Q: A tryptophan is the most distinctive residue of this site, set on a helix among lysines and acids. The target is the dynein light chain from the ciliate Stylonychia lemnae, and the binder is a nanobody.
Target sequence: MVDQPSLYKQKRQFSYYSKNVEQTAKNVISIYKKDNGDQEYEPLKAQDWTKKLATDITREIQNKKCLDETKFKLKVDVMILDKDSVGFHMSSSCLWDNEADGNISIQEDFESYYIIVSIFGFFRH
Starting nanobody: QVQLVESGGGLVQPGRSLRLSCAASGYTFSILRRAWYRQAPGKQRELVASINYFDNRKYADSVKGRFTISRDNGKNTVYLQMNSLKPEDTAVYYCNVPVLGYWGQGTQVTVSS

This is the structural model for those sequences.
């Protein structure tokens, strides 16, 4: 039988908060899909758009108090991928605290492109 | 909490120009579509102009060629340049974020001799 971590241990792990963080990010992406989901992929605008979407997701996670900022650092990466382009592969390797740190990956389909959001949480030791 | 504040309204003679501003303060999403609506007394609120993040602009037929919507991405502000104003442009002008349903309090524009 695997031991259940105490509440103290759980609150020191990104995974304890990750469902709330994920849902908050999904809600932001949903608003943008409702607003502009049928917009054609535009390479020059995509660069600025991804920067701003990452900022909006980060701010919403903060505003909803999804996790304790005094205990975690957060990194949000946003990619936009044209459906008409060749394939794409991305991998991450992390030298970190395997129990405390973690990540979430979200993919949302738009009419002509995909959005991929990766969110990393790092516990502050 | 998001607040939208319109400014730049006033009383002007026909044929003159006004520039309305809509500043957003507080938490807001930075890349959503912004719009101007207007409401004359006894009439329904109507769309005047909208702009999305990709600079796609839409205008009511009654204002095409006279009004221009623009945005300043750095100031979180949207503008409505209103040229060749006519008495039928008299209304309270509201800005909003349509997908979120946020509305400003409005600014009065009156065009009369």
């Amino acid at each position: 039988m695997v031991d259940q971590p105490s509440l103290y241990k759980q609150k020191r792990q990104f995974s304890y908060y990750s469902k709330n963080v994920e849902q908050t990010a999904k809600n932001v992406i949903s608003i943008y899909k409702k607003d502009n989901g049928d917009q054609e992929y535009e390479p020059l605008k995509a660069q600025d758009w991804t920067k701003k979407l990452a900022t909006d997701i980060t701010r919403e996670i903060q505003n909803k108090k999804c996790l304790d900022e005094t205990k975690f650092k957060l990194k949000v990466d946003v990619m936009i991928l044209d459906k008409d382009s060749v394939g794409f592969h991305m991998s991450s390797s992390c030298l970190w605290d395997n129990e405390a740190d973690g990540n979430i990956s979200i993919q949302e389909d738009f009419e002509s492109y995909y959005i991929i959001v990766s969110i990393f949480g790092f516990f502050r030791h | 909490q998001v607040q939208l504040v319109e400014s730049g309204g006033g009383l002007v003679q026909p044929g003159r120009s006004l520039r309305l501003s809509c500043a957003a303060s507080g938490y807001t999403f930075s890349i959503l579509r912004r719009a101007w609506y207007r409401q004359a007394p006894g009439k329904q609120r109507e769309l005047v102009a909208s702009i999305n993040y990709f600079d796609n602009r839409k205008y009511a037929d009654s204002v095409k060629g006279r009004f221009t919507i623009s945005r300043d991405n750095g100031k979180n502000t949207v503008y409505l340049q209103m040229n060749s104003l006519k008495p039928e442009d008299t209304a309270v002008y509201y800005c909003n974020v349509p997908v979120l349903g946020y509305w400003g309090q409005g600014t009065q524009v009156t065009v009369s001799s």
What meets that tryptophan?

A: It is the target's W49, and in the modelled complex the binder's I31, Y53 and F54 pack on it. Numbers simply count along each chain, not by an antibody scheme. CDR1 supplies F29, I31, L32 and R33; CDR2 supplies N52 to N56; CDR3 adds V99 and L100. Around W49 the target shows greasy I31 and Y32, basic K34, K45 and K52, and acidic D35, D48, D56 and E60. Every structure and every outcome discussed here is computed, not measured. This starting design is the first parent, and an edit joins the parent only if it comes out ahead.

Q: Begin with CDR1. L32 packs on the target's I31, Y32 and D35. What does L32G do?

A: Predicted affinity is much lower, and the parent stays. The model can't place the edited binder with confidence, so there are no new contacts to read. A likely reason is that glycine has no side chain to cover that greasy patch.

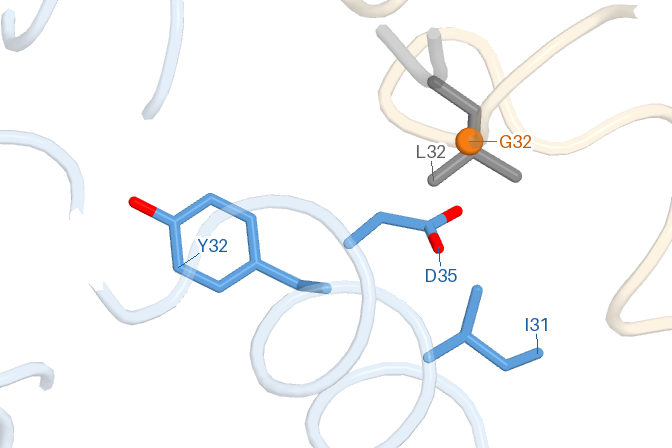
Close-up of L32G, with the old side chain in gray, the new one in orange and the target's I31, Y32 and D35 in blue. Throughout, dashed lines are the polar contacts of just the one model drawn; the text follows the consensus of the predictions, so the two can differ.

Q: In CDR2, F54 packs on the target's N36, Q39, K45 and W49. The next trial is F54Y, which adds a single hydroxyl. Does it matter?

A: It comes out behind in the prediction, so F54 remains. No trustworthy pose emerges, and the contacts can't say why. Perhaps the added polar group sits poorly where a purely greasy ring was packed.

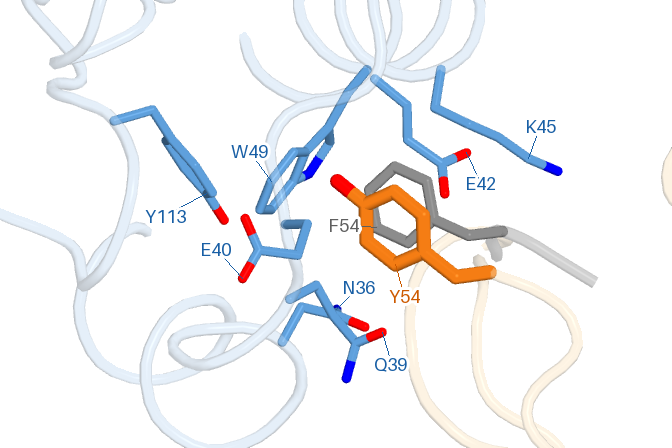
Close-up of F54Y beside the target's N36, Q39, K45 and W49.

Q: Next door, D55 forms a salt bridge with the target's K45. What about D55L?

A: The parent keeps D55, because predicted affinity is lower with leucine. The binding pose is too uncertain to show what replaces the salt bridge. Greasy bulk near a charged lysine is a plausible mismatch.

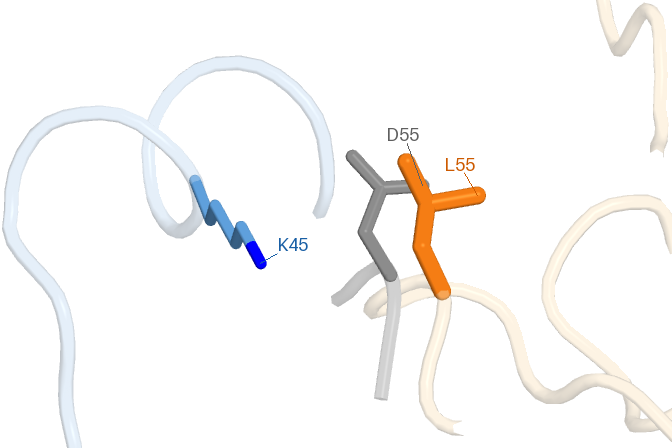
Close-up of D55L beside the target's K45.

Q: Back to L32, still against I31, Y32 and D35 of the target. L32H offers a ring that is partly polar. How does it fare?

A: It falls far behind the parent in the prediction and isn't carried forward. Again the model settles on no reliable placement. Histidine does fill space, but its polarity probably suits the greasy part of this patch less well than leucine.

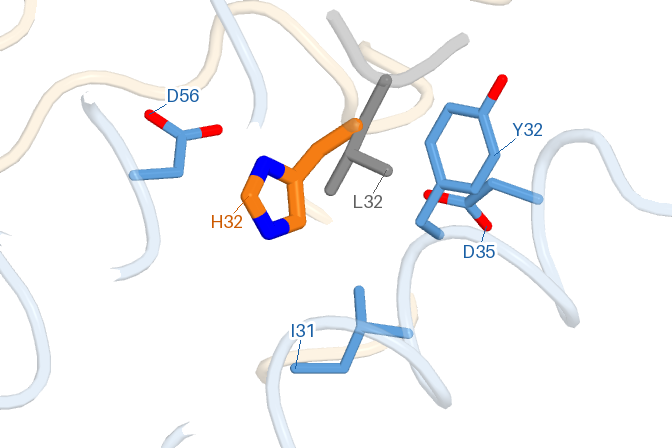
Close-up of L32H near the target's I31, Y32, D35 and D56.

Q: CDR3 now. V99 packs on the target's K34 and D35, one basic and one acidic. What does V99E do?

A: Predicted affinity drops sharply, and V99 stays in the parent. No confident arrangement is left to inspect. Glutamate could attract K34 but would repel D35, and that repulsion may be part of the trouble.

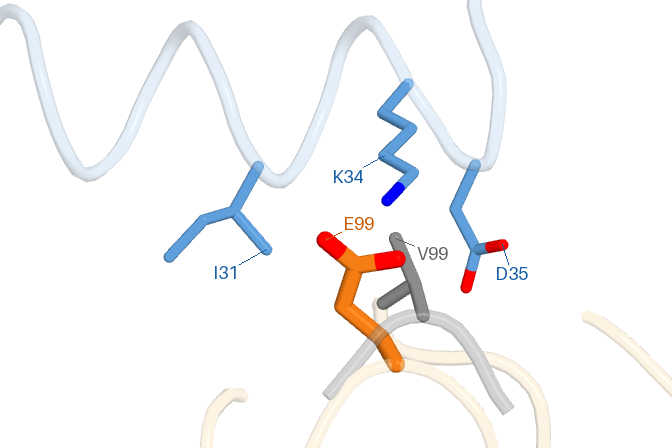
Close-up of V99E beside the target's I31, K34 and D35.

Q: In CDR2, N52 hydrogen-bonds to the target's Q39. The trial is N52G. Is that one bond important?

A: The edit comes out far behind in the prediction, so the parent is unchanged. The modelled pose is unreliable, which leaves the new contacts unknown. Glycine has no side chain with which to make that hydrogen bond, a likely part of the cost.

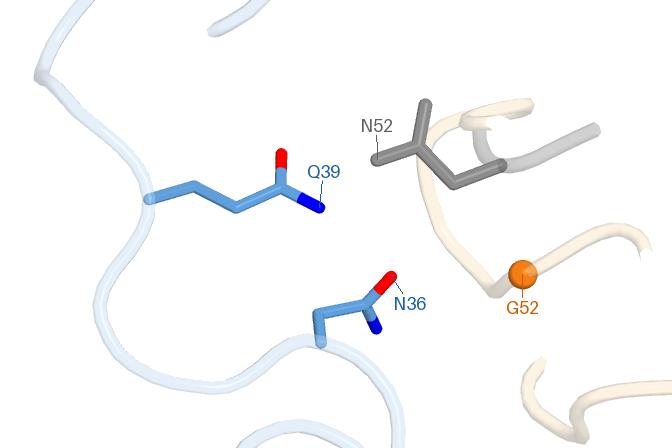
Close-up of N52G near the target's N36 and Q39.

Q: D55 and its salt bridge with K45 come up once more, this time with D55G. What happens?

A: Predicted affinity is about level with the parent's, and D55 is kept. G55 has no lasting contact with the target. Elsewhere, the binder's I31 now packs on the target's L53, and F54 gains a backbone hydrogen bond to K45 while losing its packing on N36. Those gains may offset the lost salt bridge.

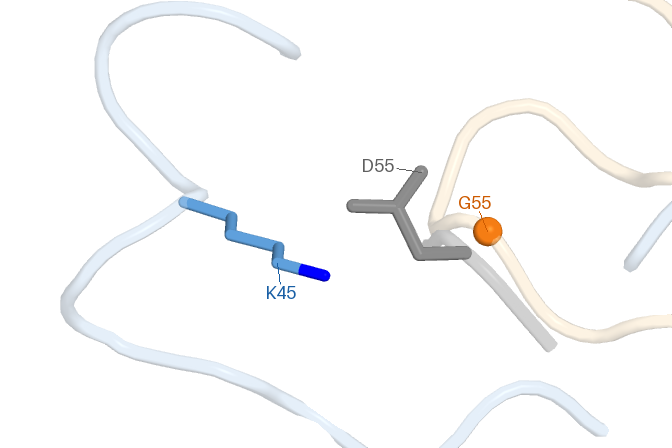
Close-up of D55G beside the target's K45.

Q: Y53 packs on the target's W49 and K52 and hydrogen-bonds to D48. Y53A removes nearly all of that side chain. What does the prediction say?

A: Little changes: the edit matches the parent in predicted affinity, and it isn't adopted. A53 makes a backbone hydrogen bond to K52, and the binder's I31 picks up packing on L53. The tyrosine's contacts seem to be worth less than their number suggests, perhaps because these new ones compensate.

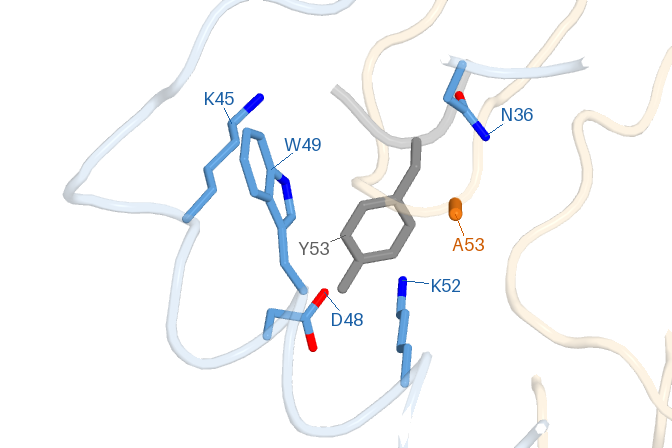
Close-up of Y53A near the target's D48, W49 and K52.

Q: F29 in CDR1 packs on the target's V28, I31, Y32, D56 and E60. F29Y adds a hydroxyl to that ring. How does it compare?

A: Predicted affinity is higher, so F29Y enters the parent. Y29 keeps all the packing and adds a hydrogen bond to E60, while R33 loses its side-chain hydrogen bond to the backbone of D35. The likely gain is a polar group placed near an acid without giving up the aromatic ring.

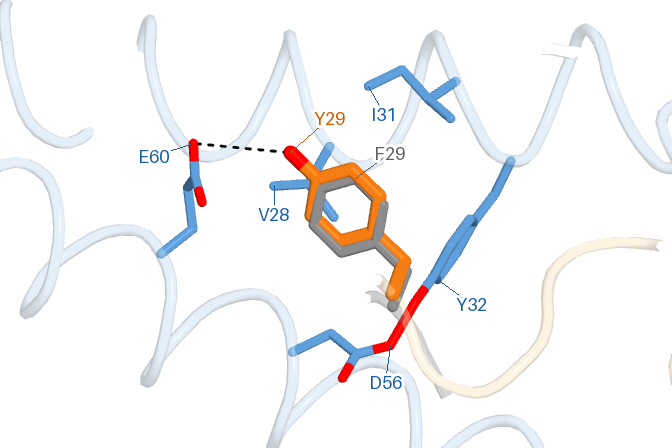
Close-up of F29Y among the target's V28, I31, Y32, D56 and E60.

Q: With Y29 in the parent, F54 packs on the target's Q39, E42, K45 and W49. What does F54Y do in this setting?

A: It trails the parent by a wide margin in the prediction, and F54 stays. Once more there is no pose to trust. A hydroxyl at this position seems unwelcome in both backgrounds, though the contacts don't show why.

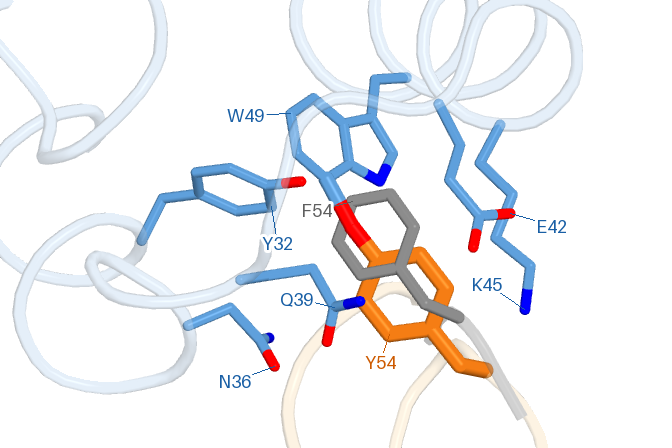
Close-up of F54Y near the target's Q39, E42, K45 and W49.

Q: Y29 now packs on V28, I31, Y32, D56 and E60 and hydrogen-bonds to E60. Would a greasy side chain without a ring serve, as in Y29L?

A: It comes out behind in the prediction, so Y29 is retained. L29 packs only on the target's I31 and D56. Leucine has neither the aromatic ring nor the hydroxyl, which probably explains the thinner contact.

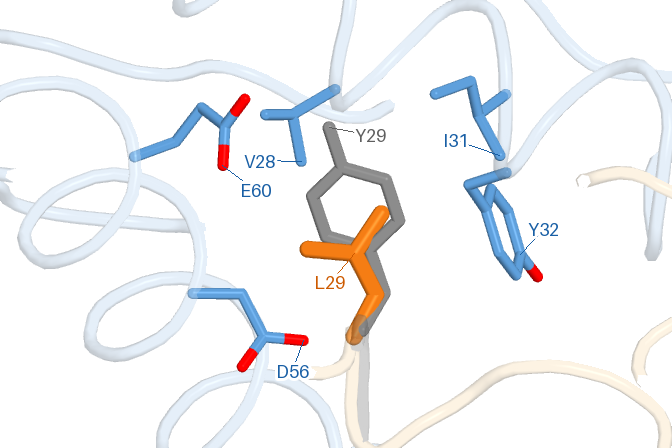
Close-up of Y29L among the target's V28, I31, Y32, D56 and E60.

Q: N52 still hydrogen-bonds to the target's Q39. N52D is nearly the same size but carries a negative charge. What is the result?

A: Predicted affinity is lower, and the parent keeps N52. D52 has only marginal contact with Q39. R33 regains its salt bridge with D35 and a side-chain hydrogen bond to that residue's backbone, but Y29 no longer packs on Y32 and D55 loses its salt bridge with K45. Since size hardly changes, the added charge is the likelier culprit.

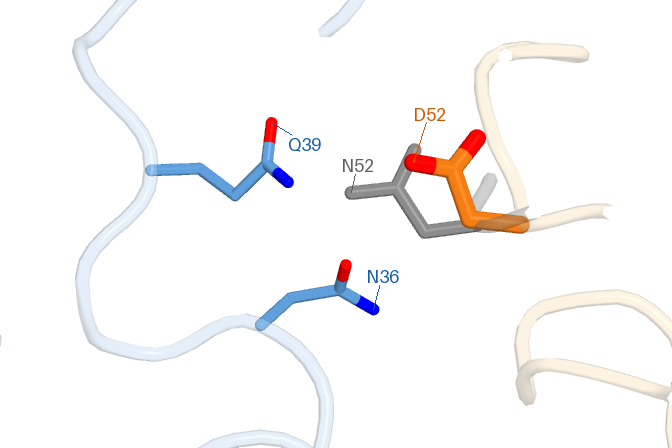
Close-up of N52D near the target's N36 and Q39.

Q: L32 again, packed on I31, Y32 and D35. L32I only moves the branch in the side chain. Is it tolerated?

A: The edit falls behind the parent in the prediction and is left out. The model offers no dependable pose. Isoleucine is as greasy as leucine and the same size, so the side chain's shape may be what counts here.

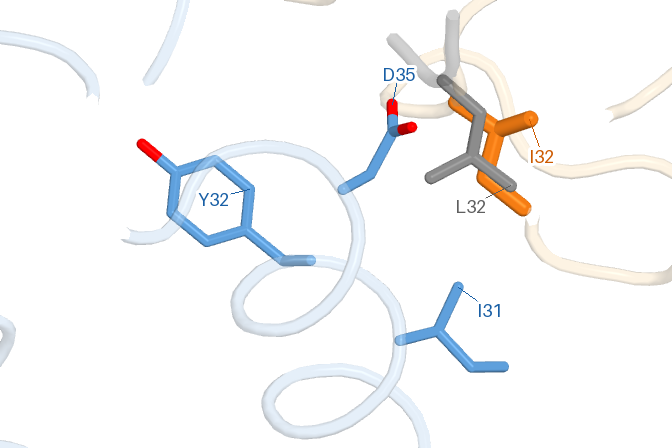
Close-up of L32I beside the target's I31, Y32 and D35.

Q: N56, at the far end of this CDR2 stretch, also hydrogen-bonds to the target's Q39. What does the shorter side chain of N56S do?

A: It lowers predicted affinity, so N56 stays. S56 holds no steady contact with the target. Three other contacts go too: Y27 packing on R59, N52's hydrogen bond to Q39 and D55's salt bridge with K45. Serine may simply be too short to keep hold of Q39.

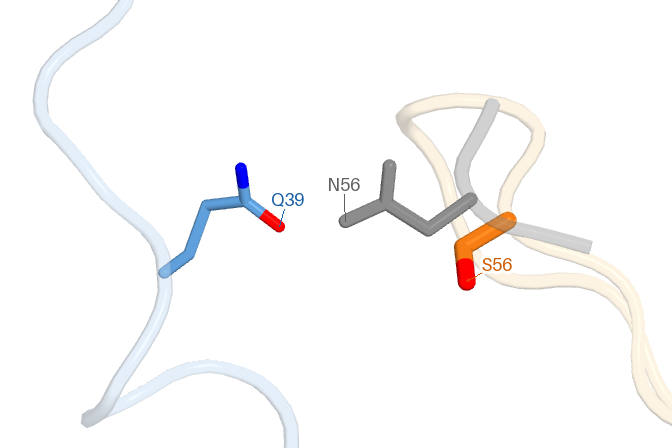
Close-up of N56S near the target's Q39.

Q: D55 pairs with K45 in this parent as well. How does D55G do here?

A: It is roughly even with the parent in predicted affinity, and it isn't carried forward. G55 makes only a faint contact with K45. The salt bridge seems to add little that the prediction can detect.

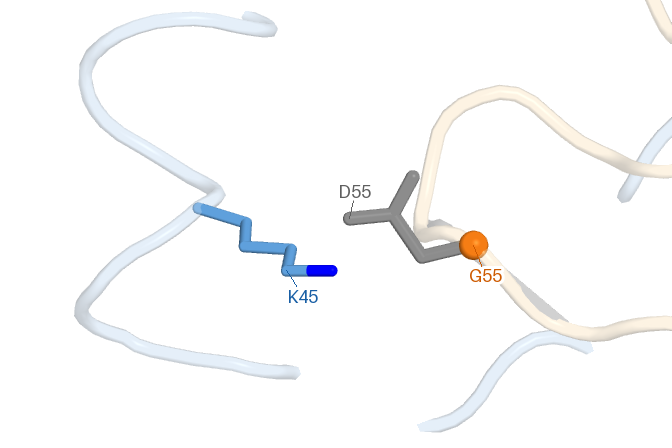
Close-up of D55G beside the target's K45.

Q: G26 sits at the start of CDR1 and has no steady contact with the target. What could G26F, a large aromatic side chain, do from there?

A: It comes out ahead in the prediction and joins the parent. F26 itself still makes no steady contact with the target. Nearby, T28 now packs on D56 and Y29 gains a backbone hydrogen bond to D56, while Y27 loses R59, Y29 loses its packing on D56 and Y53 loses its packing on K52. The benefit may come indirectly, through a change in the loop, but this mixed set of contacts doesn't settle it.

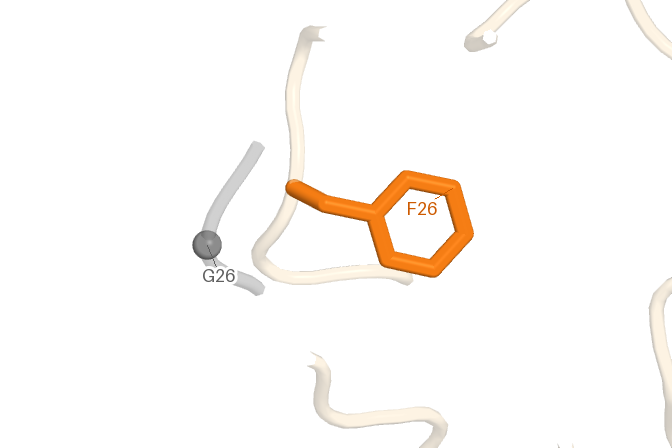
Close-up of G26F with the old binder laid onto the new pose, where no target residue is close enough to be drawn.

Q: With Y29 and F26 in place, L32 still packs on I31, Y32 and D35. L32F is greasy too, but larger. What does it do?

A: Predicted affinity is far lower, and L32 remains. No believable pose results. The bulk of the ring may be more than this spot can take.

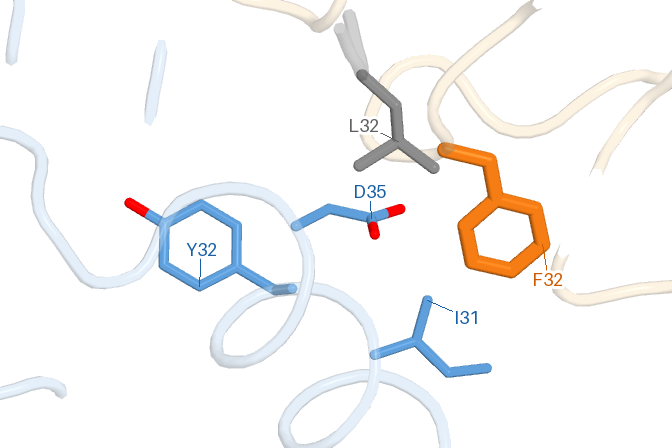
Close-up of L32F beside the target's I31, Y32 and D35.

Q: The binder's I31 now packs on the target's Y32 and K52. I31A trims it to a single methyl group. What follows?

A: The smaller side chain gives higher predicted affinity, and I31A enters the parent. A31 still packs on Y32 and K52. Y29 regains its packing on D56 but loses V28. Alanine may ease the fit here by taking less room, though the contacts alone don't prove it.

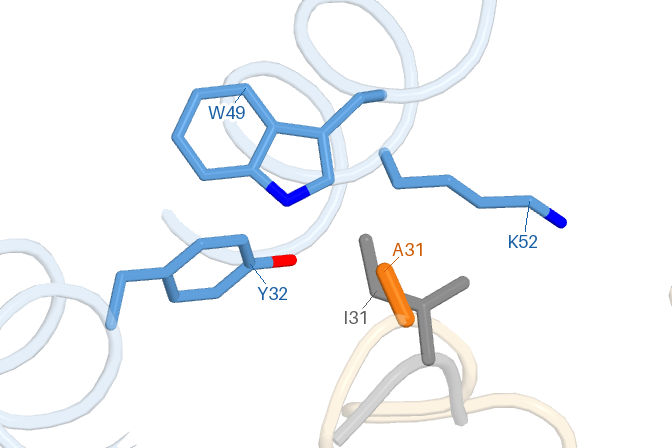
Close-up of I31A near the target's Y32, W49 and K52.

Q: Which design stands as the overall best, and how does it differ from the start?

A: It is the parent carrying F29Y + G26F + I31A, and its predicted affinity is far higher than that of the starting design. Its modelled interface is held with only moderate confidence.
Final nanobody: QVQLVESGGGLVQPGRSLRLSCAASFYTYSALRRAWYRQAPGKQRELVASINYFDNRKYADSVKGRFTISRDNGKNTVYLQMNSLKPEDTAVYYCNVPVLGYWGQGTQVTVSS

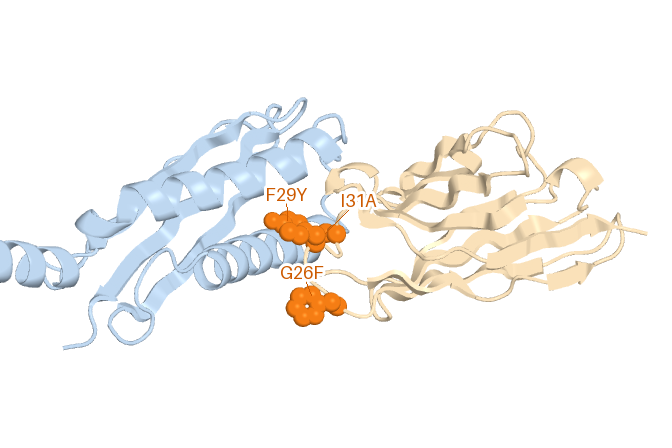
The whole final complex, with the target in pale blue, the binder in pale orange and the side chains that differ from the start as orange spheres.

Q: What, then, does this target want from a binder?

A: The predictions favor a greasy core with polar contacts around it. At position 32, keep leucine against the target's I31, Y32 and D35: glycine, histidine, isoleucine and phenylalanine all fare worse, so being greasy isn't enough. At 54, keep phenylalanine near W49 and K45, since tyrosine falls behind in two different parents. At 29, an aromatic ring with a hydroxyl is favored: tyrosine beats phenylalanine, and leucine trails tyrosine.

At 52 and 56, asparagine is favored for reaching Q39. Glycine or aspartate at 52, and serine at 56, all do worse. At 99, keep the small, greasy valine and avoid glutamate beside D35.

Some positions are more forgiving. At 55, glycine does about as well as aspartate, so the salt bridge with K45 looks dispensable, yet leucine there does worse. At 53, alanine matches tyrosine in the one parent where it is tried. At 31, alanine is favored over isoleucine, a reminder that more bulk isn't always better, even near W49.

Finally, phenylalanine at 26 is favored without touching the target, so residues behind the interface deserve attention too. Why it helps remains open, and whether any of these designs really binds is unknown.